# Reading the Binding Surface of a TraR/DksA Family Regulator

A lone phenylalanine sits among the arginines and aliphatic side chains that make up much of this binding site. The target is a transcriptional regulator of the TraR/DksA family, and its partner is an 82-residue helical minibinder.

Target sequence: MNDRKAELETLRADLKARLSRFEAHQHREGGALDKDFEEQATQTQNDEVVDSLETETRTELAQIERALERINNGVGDECETCGEAIDPRRLQVLPYTTLCVDCAED

Starting binder: NDEDEEEDEDEDIMEEIISLALELMIHRKARELLTILLKKGSDDDEDYDIIVRMVKEARKASIEQQIKALMELERLLAAVSQ

Backbone model:
């Protein structure tokens, strides 16, 4: 049974929901309730941290989508570089990986 | 709950941001530890089970639990790097 696929689908939905909430808060000046100057100054300082987090999260989402595509094509447990089987323990910790441990490093 | 709707939402989103950042840090350290164990060829299932548990629990953990998980992962990383 494909517990990994269900786990990836759950993680994808969770990360997308979190990103949607982050984006809504970053753009609330443009379409949300009024804010005062103190909140906008605090929001500006936090924007660099949130932008970095969003970038990392979008990167992880892209990896999840690639892994799901490979699972749907029947090759989800094969390294996309060398074709060797990915260790099941690696797939449990990193369900979104498409690379075996040797290829992921270099 | 008509007196603090927007204030509570802002504090909730900041807590969510911190929690996601900690979650990503846990995943990064778990990946590092896993890589070391796999390259050494360790067959101690308890070590792998601990990593799997920490990664899966981080998604639902409180910030305090996430910090404790990071500290444990650092301790394990130091131990396997000897």
């Amino acid at each position: 049974m494909n517990d990994r696929k269900a786990e990836l689908e759950t993680l994808r939905a969770d990360l997308k929901a979190r990103l949607s909430r982050f984006e809504a808060h970053q753009h609330r000046e443009g379409g949300a309730l009024d804010k005062d100057f103190e909140e906008q100054a605090t929001q500006t300082q936090n924007d660099e941290v949130v932008d970095s987090l969003e970038t990392e999260t979008r990167t992880e989402l892209a990896q999840i989508e690639r892994a799901l595509e490979r699972i749907n094509n029947g090759v989800g447990d094969e390294c996309e570089t060398c074709g060797e089987a990915i260790d099941p323990r690696r797939l449990q910790v990193l369900p979104y990986t498409t690379l075996c441990v040797d290829c992921a490093e270099d | 709950n008509d007196e603090d709707e927007e204030e509570d939402e802002d504090e909730d989103i900041m807590e969510e941001i911190i929690s996601l950042a900690l979650e990503l840090m846990i995943h990064r350290k778990a990946r590092e530890l896993l890589t070391i164990l796999l390259k050494k060829g360790s067959d101690d299932d308890e070590d792998y089970d601990i990593i799997v548990r920490m990664v899966k629990e981080a998604r639902k953990a409180s910030i305090e639990q996430q910090i404790k998980a990071l500290m444990e992962l650092e301790r394990l990383l130091a131990a396997v790097s000897q």

The binder's first helix runs past that phenylalanine, the target's Phe22, and on to a patch around Arg90, Val93 and Val101. Its second helix reaches the target's Arg89 and Glu7. A script chooses the edits, and each mutant is built on and compared with the baseline, the best design so far. All structures and binding effects here are computed estimates, untested by experiment.

## Along the first helix

Leu34Val shortens a binder side chain that rests against the target's Arg90, Val93 and Leu94. The mutant is predicted to be better able to bind, and it becomes the baseline. Valine keeps Val93 and Leu94 while letting go of Arg90, which suggests that a compact hydrophobic group fits this spot more comfortably.

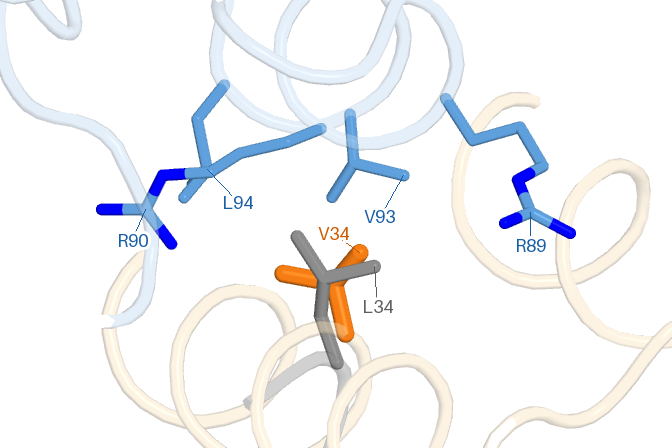
Leu34Val beside the target's Arg90, Val93 and Leu94, with the old side chain in gray, the new one in orange and target residues in blue. Here and below, any dashes link polar atoms that lie close in one sampled model; some don't hold up in repeat predictions, and the text doesn't count them.

Ile13Phe puts an aromatic ring where isoleucine meets the target's Phe22 and His25. Predicted engagement stays about the same, so the baseline stands. The ring keeps both neighbors and also reaches Val50, apparently finding room but little reward.

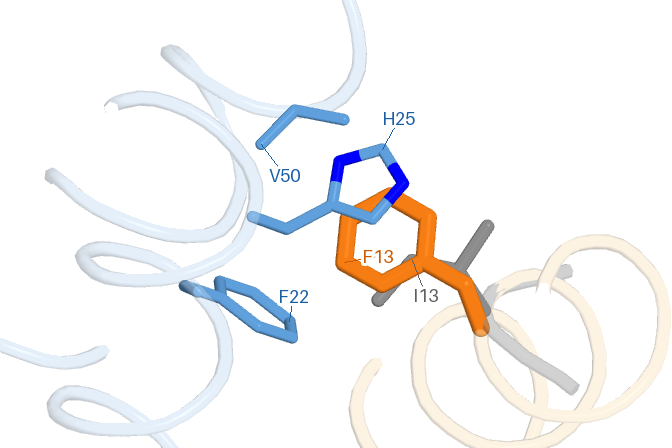
Ile13Phe with the target's Phe22, His25 and Val50.

Ile17Phe and Val34Tyr arrive together. The binder's Ile17 lies against the target's Val50 and Leu53, and its Val34 against Val93 and Leu94. Calculations indicate that the pair strongly disfavors complex formation. The model cannot place this binder reliably, so there are no new contacts to read. Crowding is plausible, but this mutant cannot say which ring is responsible.

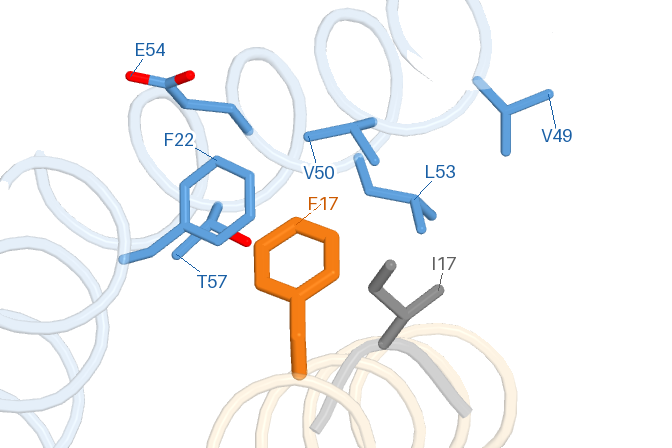
Ile17Phe, one of the paired edits, near the target's Phe22, Val50 and Leu53.

## The first helix and the target's arginines

Glu9Met removes a binder carboxylate that forms a salt bridge with the target's Arg28. The mutant appears to match the baseline in the model and is set aside. Methionine lies against Arg28 instead, and the binder's Arg31 gains a hydrogen bond to the target's Tyr96. This peripheral charge pair seems dispensable.

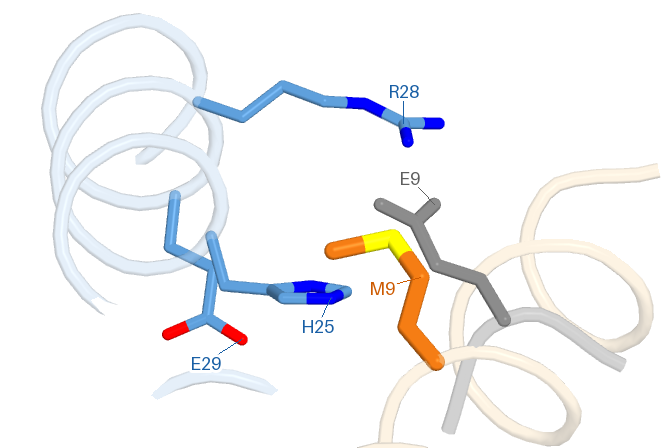
Glu9Met with the target's His25, Arg28 and Glu29.

Glu16Lys reverses a charge paired with the target's Arg21, while Arg31Tyr replaces an arginine that touches the target's Leu94 and sits near its likewise positive Arg90. Computationally, this looks like a far worse binder. Lys16 still touches Arg21 but cannot form the salt bridge. Tyr31 and the binder's Thr35 hydrogen-bond to Arg90, while its Ile13 and Val34 lose Phe22 and Leu94, respectively. Placing lysine beside arginine may be costly, though the two edits cannot be separated.

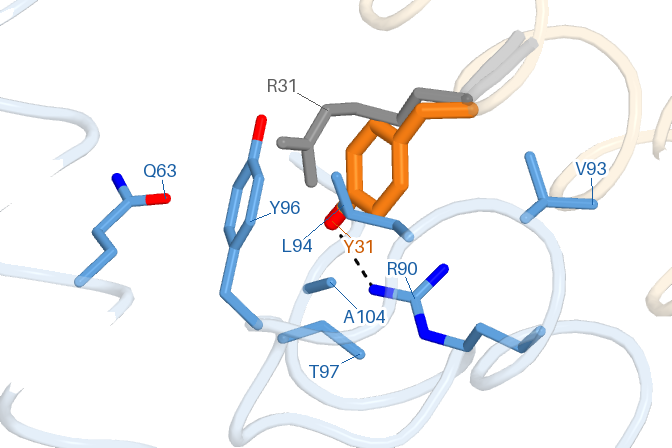
Arg31Tyr, one of the paired edits, among the target's Arg90, Leu94 and Tyr96.

## Around Val93, Arg89 and Arg90

Ala30Gly deletes a binder methyl group that only grazes the target's Val93. The mutant is expected to bind less strongly. Glycine is still barely in contact, but the binder's Val34, Lys39 and Ile51 lose the target's Leu94, Glu105 and Val93, respectively. Glycine tends to loosen helices, which could explain a cost spread across the patch.

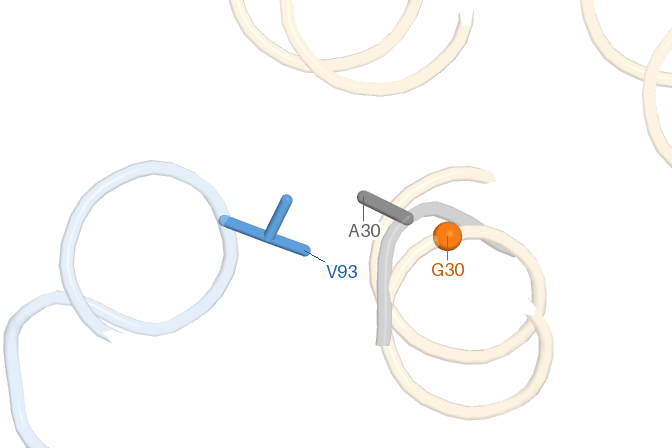
Ala30Gly next to the target's Val93.

Tyr48Ile changes a residue on the binder's second helix that leans on the target's Arg89. Modeling leaves this mutant less able to bind. Isoleucine still touches Arg89, and the binder's Asp45 gains a salt bridge to it, but a hydrogen bond between binder Ser42 and Arg89, made through the backbone, disappears. A flat aromatic face probably suits arginine better than a branched aliphatic group does.

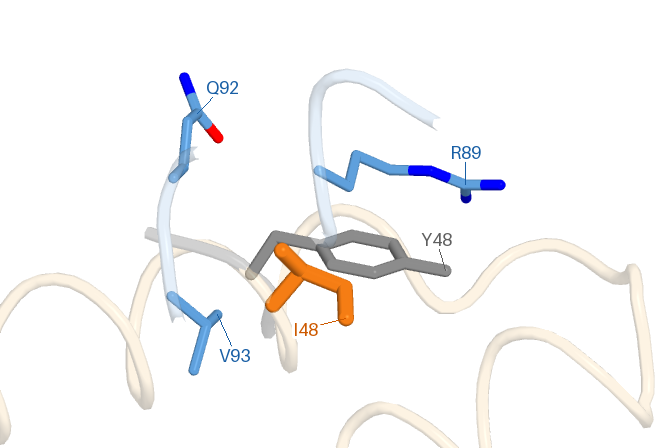
Tyr48Ile with the target's Arg89, Gln92 and Val93.

Glu9Asn and Leu38Gln alter the binder's salt bridge to the target's Arg28 and its packing against Asp87 and Arg90. Computed engagement is essentially unchanged, and neither edit is kept. Asn9 only brushes Arg21 and Arg28, while Gln38 hydrogen-bonds to Arg90 and touches Val101. A neutral amide seems tolerable at position 38, though the edits could be offsetting each other.

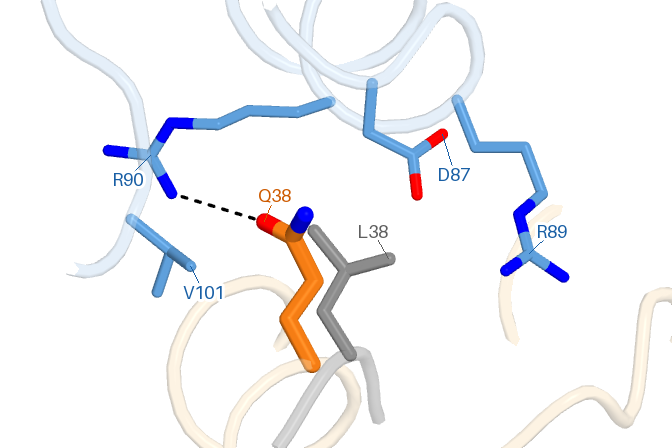
Leu38Gln, one of the paired edits, with the target's Asp87, Arg90 and Val101.

Leu38Met swaps the same leucine, against the target's Asp87 and Arg90, for an unbranched chain. Calculations indicate that it disfavors complex formation. Methionine keeps both contacts and adds Val101, while the binder's Val34 trades Leu94 for Arg90. These contacts do not readily explain the decline, and hydrophobicity alone is apparently not enough here.

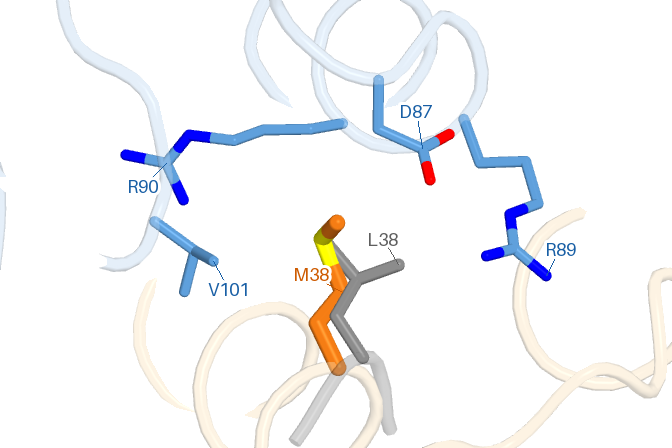
Leu38Met with the target's Asp87, Arg89, Arg90 and Val101.

## From Glu60 to Leu94

Met14Gln and His27Lys change two loosely engaged binder residues. Met14 has no steady target contact, and His27 only skims the target's Glu60, Leu94 and Tyr96. With both in place, the modeled binder appears to outbind the baseline, and it takes over that role. Gln14 just reaches Asn46, while Lys27 packs against Glu60 and forms a salt bridge with it. That charge pair is an attractive explanation, outweighing a few contacts lost elsewhere, but the credit belongs to the edits jointly.

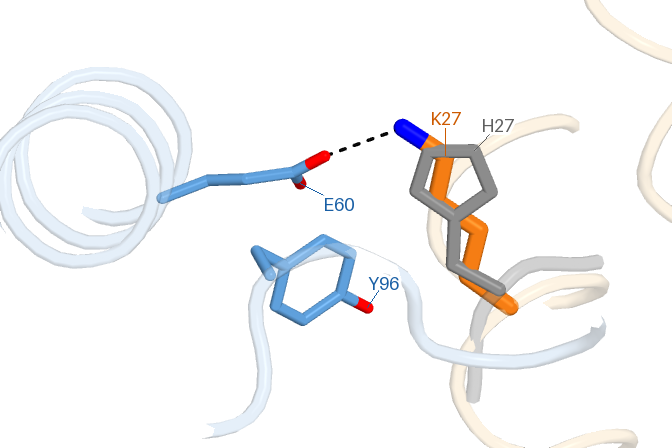
His27Lys, one of the paired edits, with the target's Glu60 and Tyr96.

Arg31Glu reverses the charge of a binder residue resting on the target's Leu94. In the prediction, it looks like neither a better nor a worse binder, so Arg31 stays. Glutamate keeps Leu94 and forms a salt bridge with Arg90, and the binder's Lys39 pairs with the target's Glu105. Salt bridges must compete with water, which may be why these add so little.

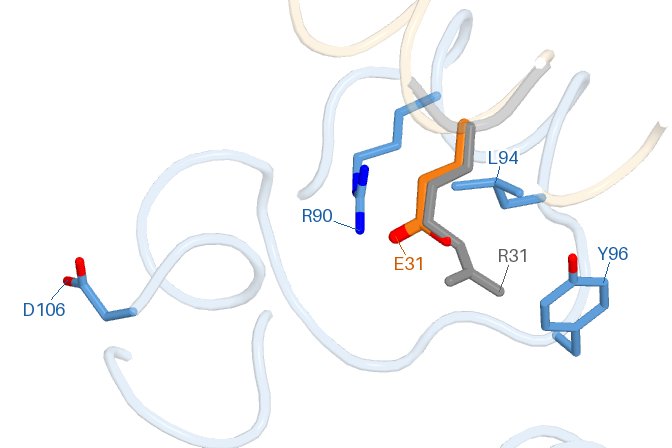
Arg31Glu with the target's Arg90, Leu94, Tyr96 and Asp106.

Val34Tyr now comes alone, replacing a valine that touches the target's Val93 in this baseline. The mutant is expected to bind far less strongly. Tyrosine reaches Arg90, Val93 and Leu94 and hydrogen-bonds to Arg90, yet the binder's Ile13 and Glu16 lose Phe22, and its Lys39 loses Val101. The ring may lever the helix out of position. That fits valine's advantage over leucine, and means tyrosine alone could account for the earlier result with Ile17Phe.

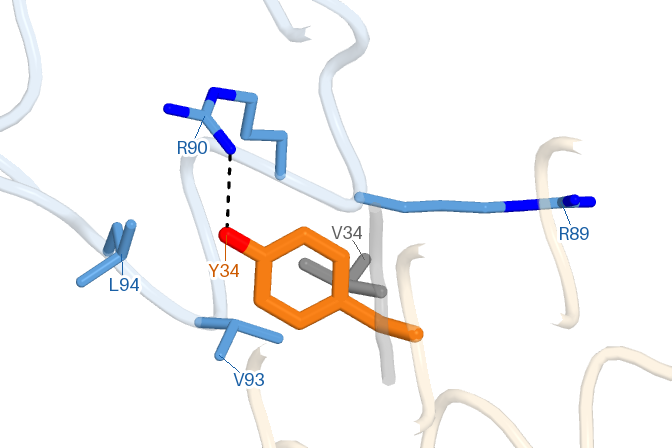
Val34Tyr with the target's Arg89, Arg90, Val93 and Leu94.

## Facing the target's first helix

Asn1Gln changes the binder's N-terminus, which has no lasting target contact, and Arg59Trp replaces an arginine lying against the target's Leu11 and Asp14. The pair is predicted to leave the binder less able to bind. Gln1 remains unengaged, while Trp59 keeps both neighbors and hydrogen-bonds to Asp14. Losing a positive charge near the target's Glu7 and Asp14 may matter, although the binder's Lys60 picks up a salt bridge to Asp14 and neither edit is tested alone.

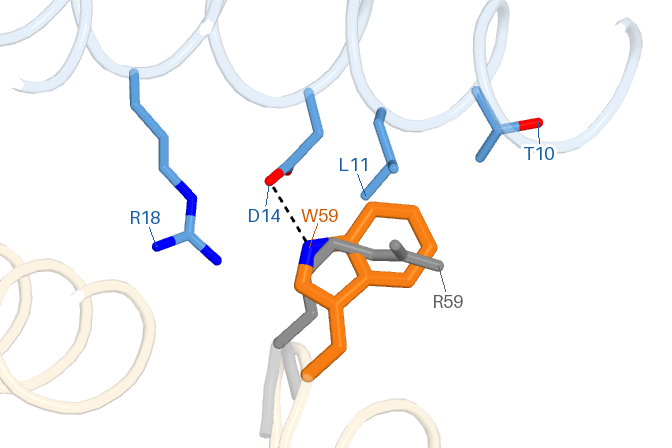
Arg59Trp, one of the paired edits, with the target's Leu11, Asp14 and Arg18.

Leu20Ala trims a binder side chain packed against the target's Arg18 and Phe22. Predicted engagement intensifies, and this mutant becomes the baseline. Despite its size, alanine keeps both contacts and adds Leu53. The likely reading is that less bulk lets the helix settle closer to the target.

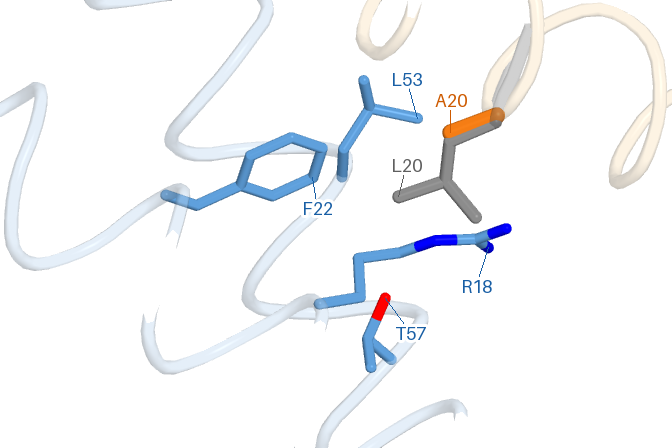
Leu20Ala with the target's Arg18, Phe22, Leu53 and Thr57.

## The Val101 and Phe22 patches

Leu38Asp introduces a negative charge where leucine touches the target's Asp87, Arg90 and Val101. Calculations indicate that it strongly disfavors complex formation. Aspartate forms a salt bridge with Arg90 but also sits close to the negative Asp87, and the binder's Thr35 loses Val101. Since neutral glutamine was tolerated in a paired mutant, repulsion and the cost of partly burying a charge are plausible causes.

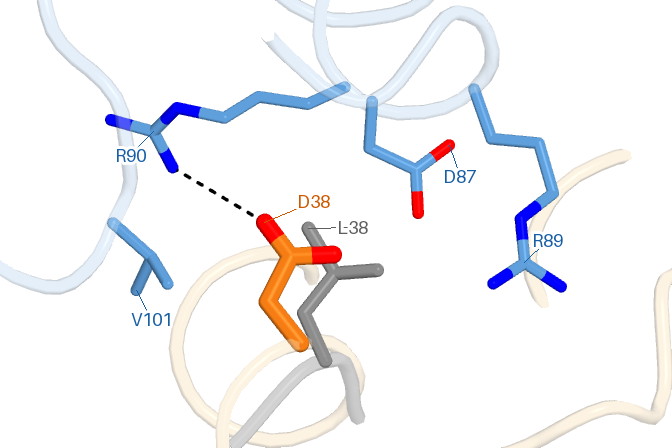
Leu38Asp with the target's Asp87, Arg90 and Val101.

Ala30Tyr and Asp43Val change binder residues that lightly brush the target's Val93 and Arg89, respectively. The modeled mutant appears to underperform the baseline by a wide margin. Tyr30 presses on Val93 and hydrogen-bonds to its backbone, while Val43 remains marginal. The binder's Thr35, Leu38 and Ile51 lose Val101, Asp87 and Val93, respectively. The ring may wedge this patch apart, but removing the loop aspartate could also contribute.

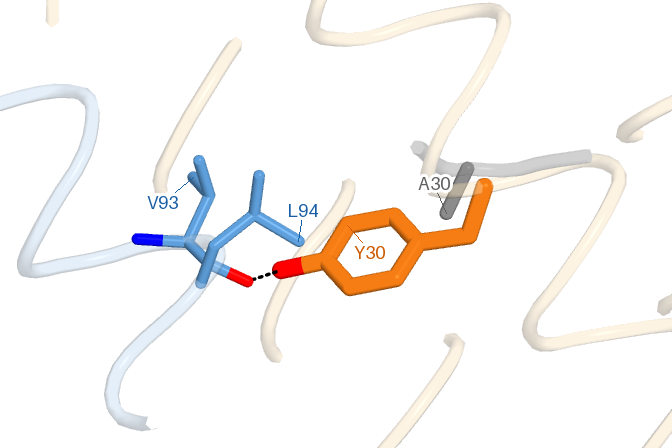
Ala30Tyr, one of the paired edits, with the target's Val93 and Leu94.

Ile13Phe returns on the updated baseline, where isoleucine still touches the target's Phe22 and His25. The mutant is expected to bind about as strongly and is not kept. The ring again adds Val50, but the binder's Ile17 and Ala20 lose Phe22, so it may simply redistribute the packing.

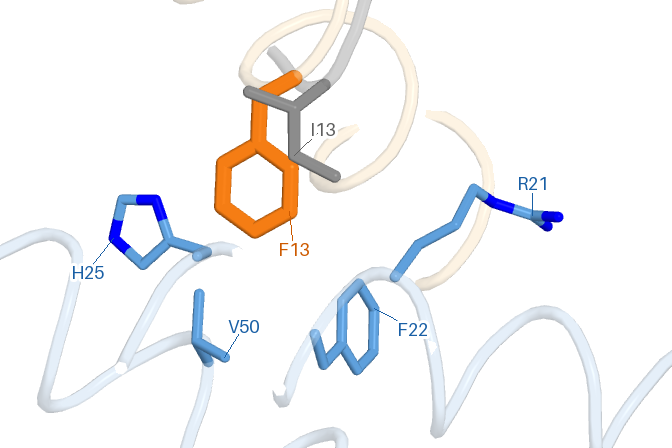
Ile13Phe with the target's Arg21, Phe22, His25 and Val50.

Thr35Ser removes a methyl group from a binder residue resting on the target's Val101. By prediction, it looks like a worse binder, and threonine stays. Serine only skims Arg90 and Val101, and farther away the binder's Arg59 switches its salt bridge from Glu7 to Asp14. The methyl probably supplies useful nonpolar contact with Val101.

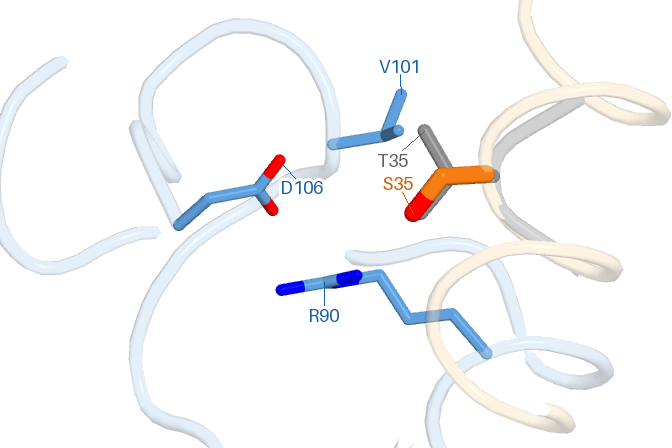
Thr35Ser with the target's Arg90, Val101 and Asp106.

## What this target wants

The best design carries Met14Gln, Leu20Ala, His27Lys and Leu34Val. It is predicted to bind far better than the starting binder, with a confidently modeled interface.

Final binder: NDEDEEEDEDEDIQEEIISAALELMIKRKARELVTILLKKGSDDDEDYDIIVRMVKEARKASIEQQIKALMELERLLAAVSQ

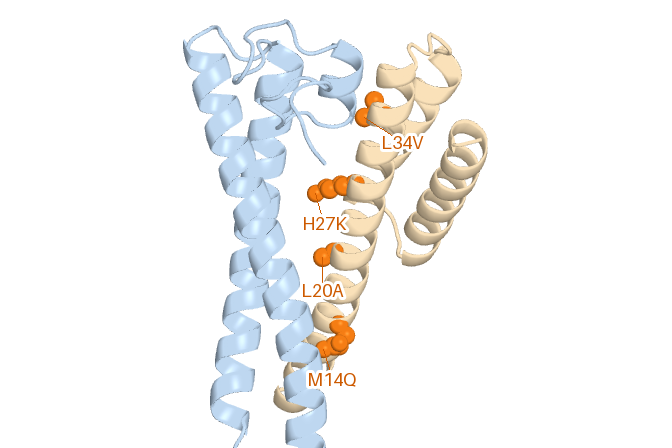
The final complex, with the target in pale blue, the binder in pale orange and the side chains that differ from the start as orange spheres.

The predictions favor a closely fitting helix anchored on two patches. Around the target's Phe22 and Leu53, the binder's Ile13, Ile17 and Ala20 provide nonpolar packing, with a small residue preferred at 20 and room for a ring at 13. Around the target's Val93 and Val101, the models favor alanine at binder position 30, valine at 34, threonine at 35 and leucine at 38. Tyrosine at 48 suits the neighboring Arg89.

Complementary charges line these patches: the binder's Glu16, Glu23, Lys27, Arg28 and Arg59 pair with the target's Arg21, Arg18, Glu60, Glu56 and Glu7, respectively. None is edited in isolation, so their individual worth is uncertain. Binder positions 9 and 31 accept some variation.

The predictions argue against tyrosine at 34, glycine at 30, serine at 35, isoleucine at 48, and methionine or especially aspartate at 38. Bulk at 30 and a positive charge at 16 are also suspect, on the evidence of paired edits. On this surface, the models favor side chains that let the whole helix sit snugly over those that gain a local bond while disturbing their neighbors.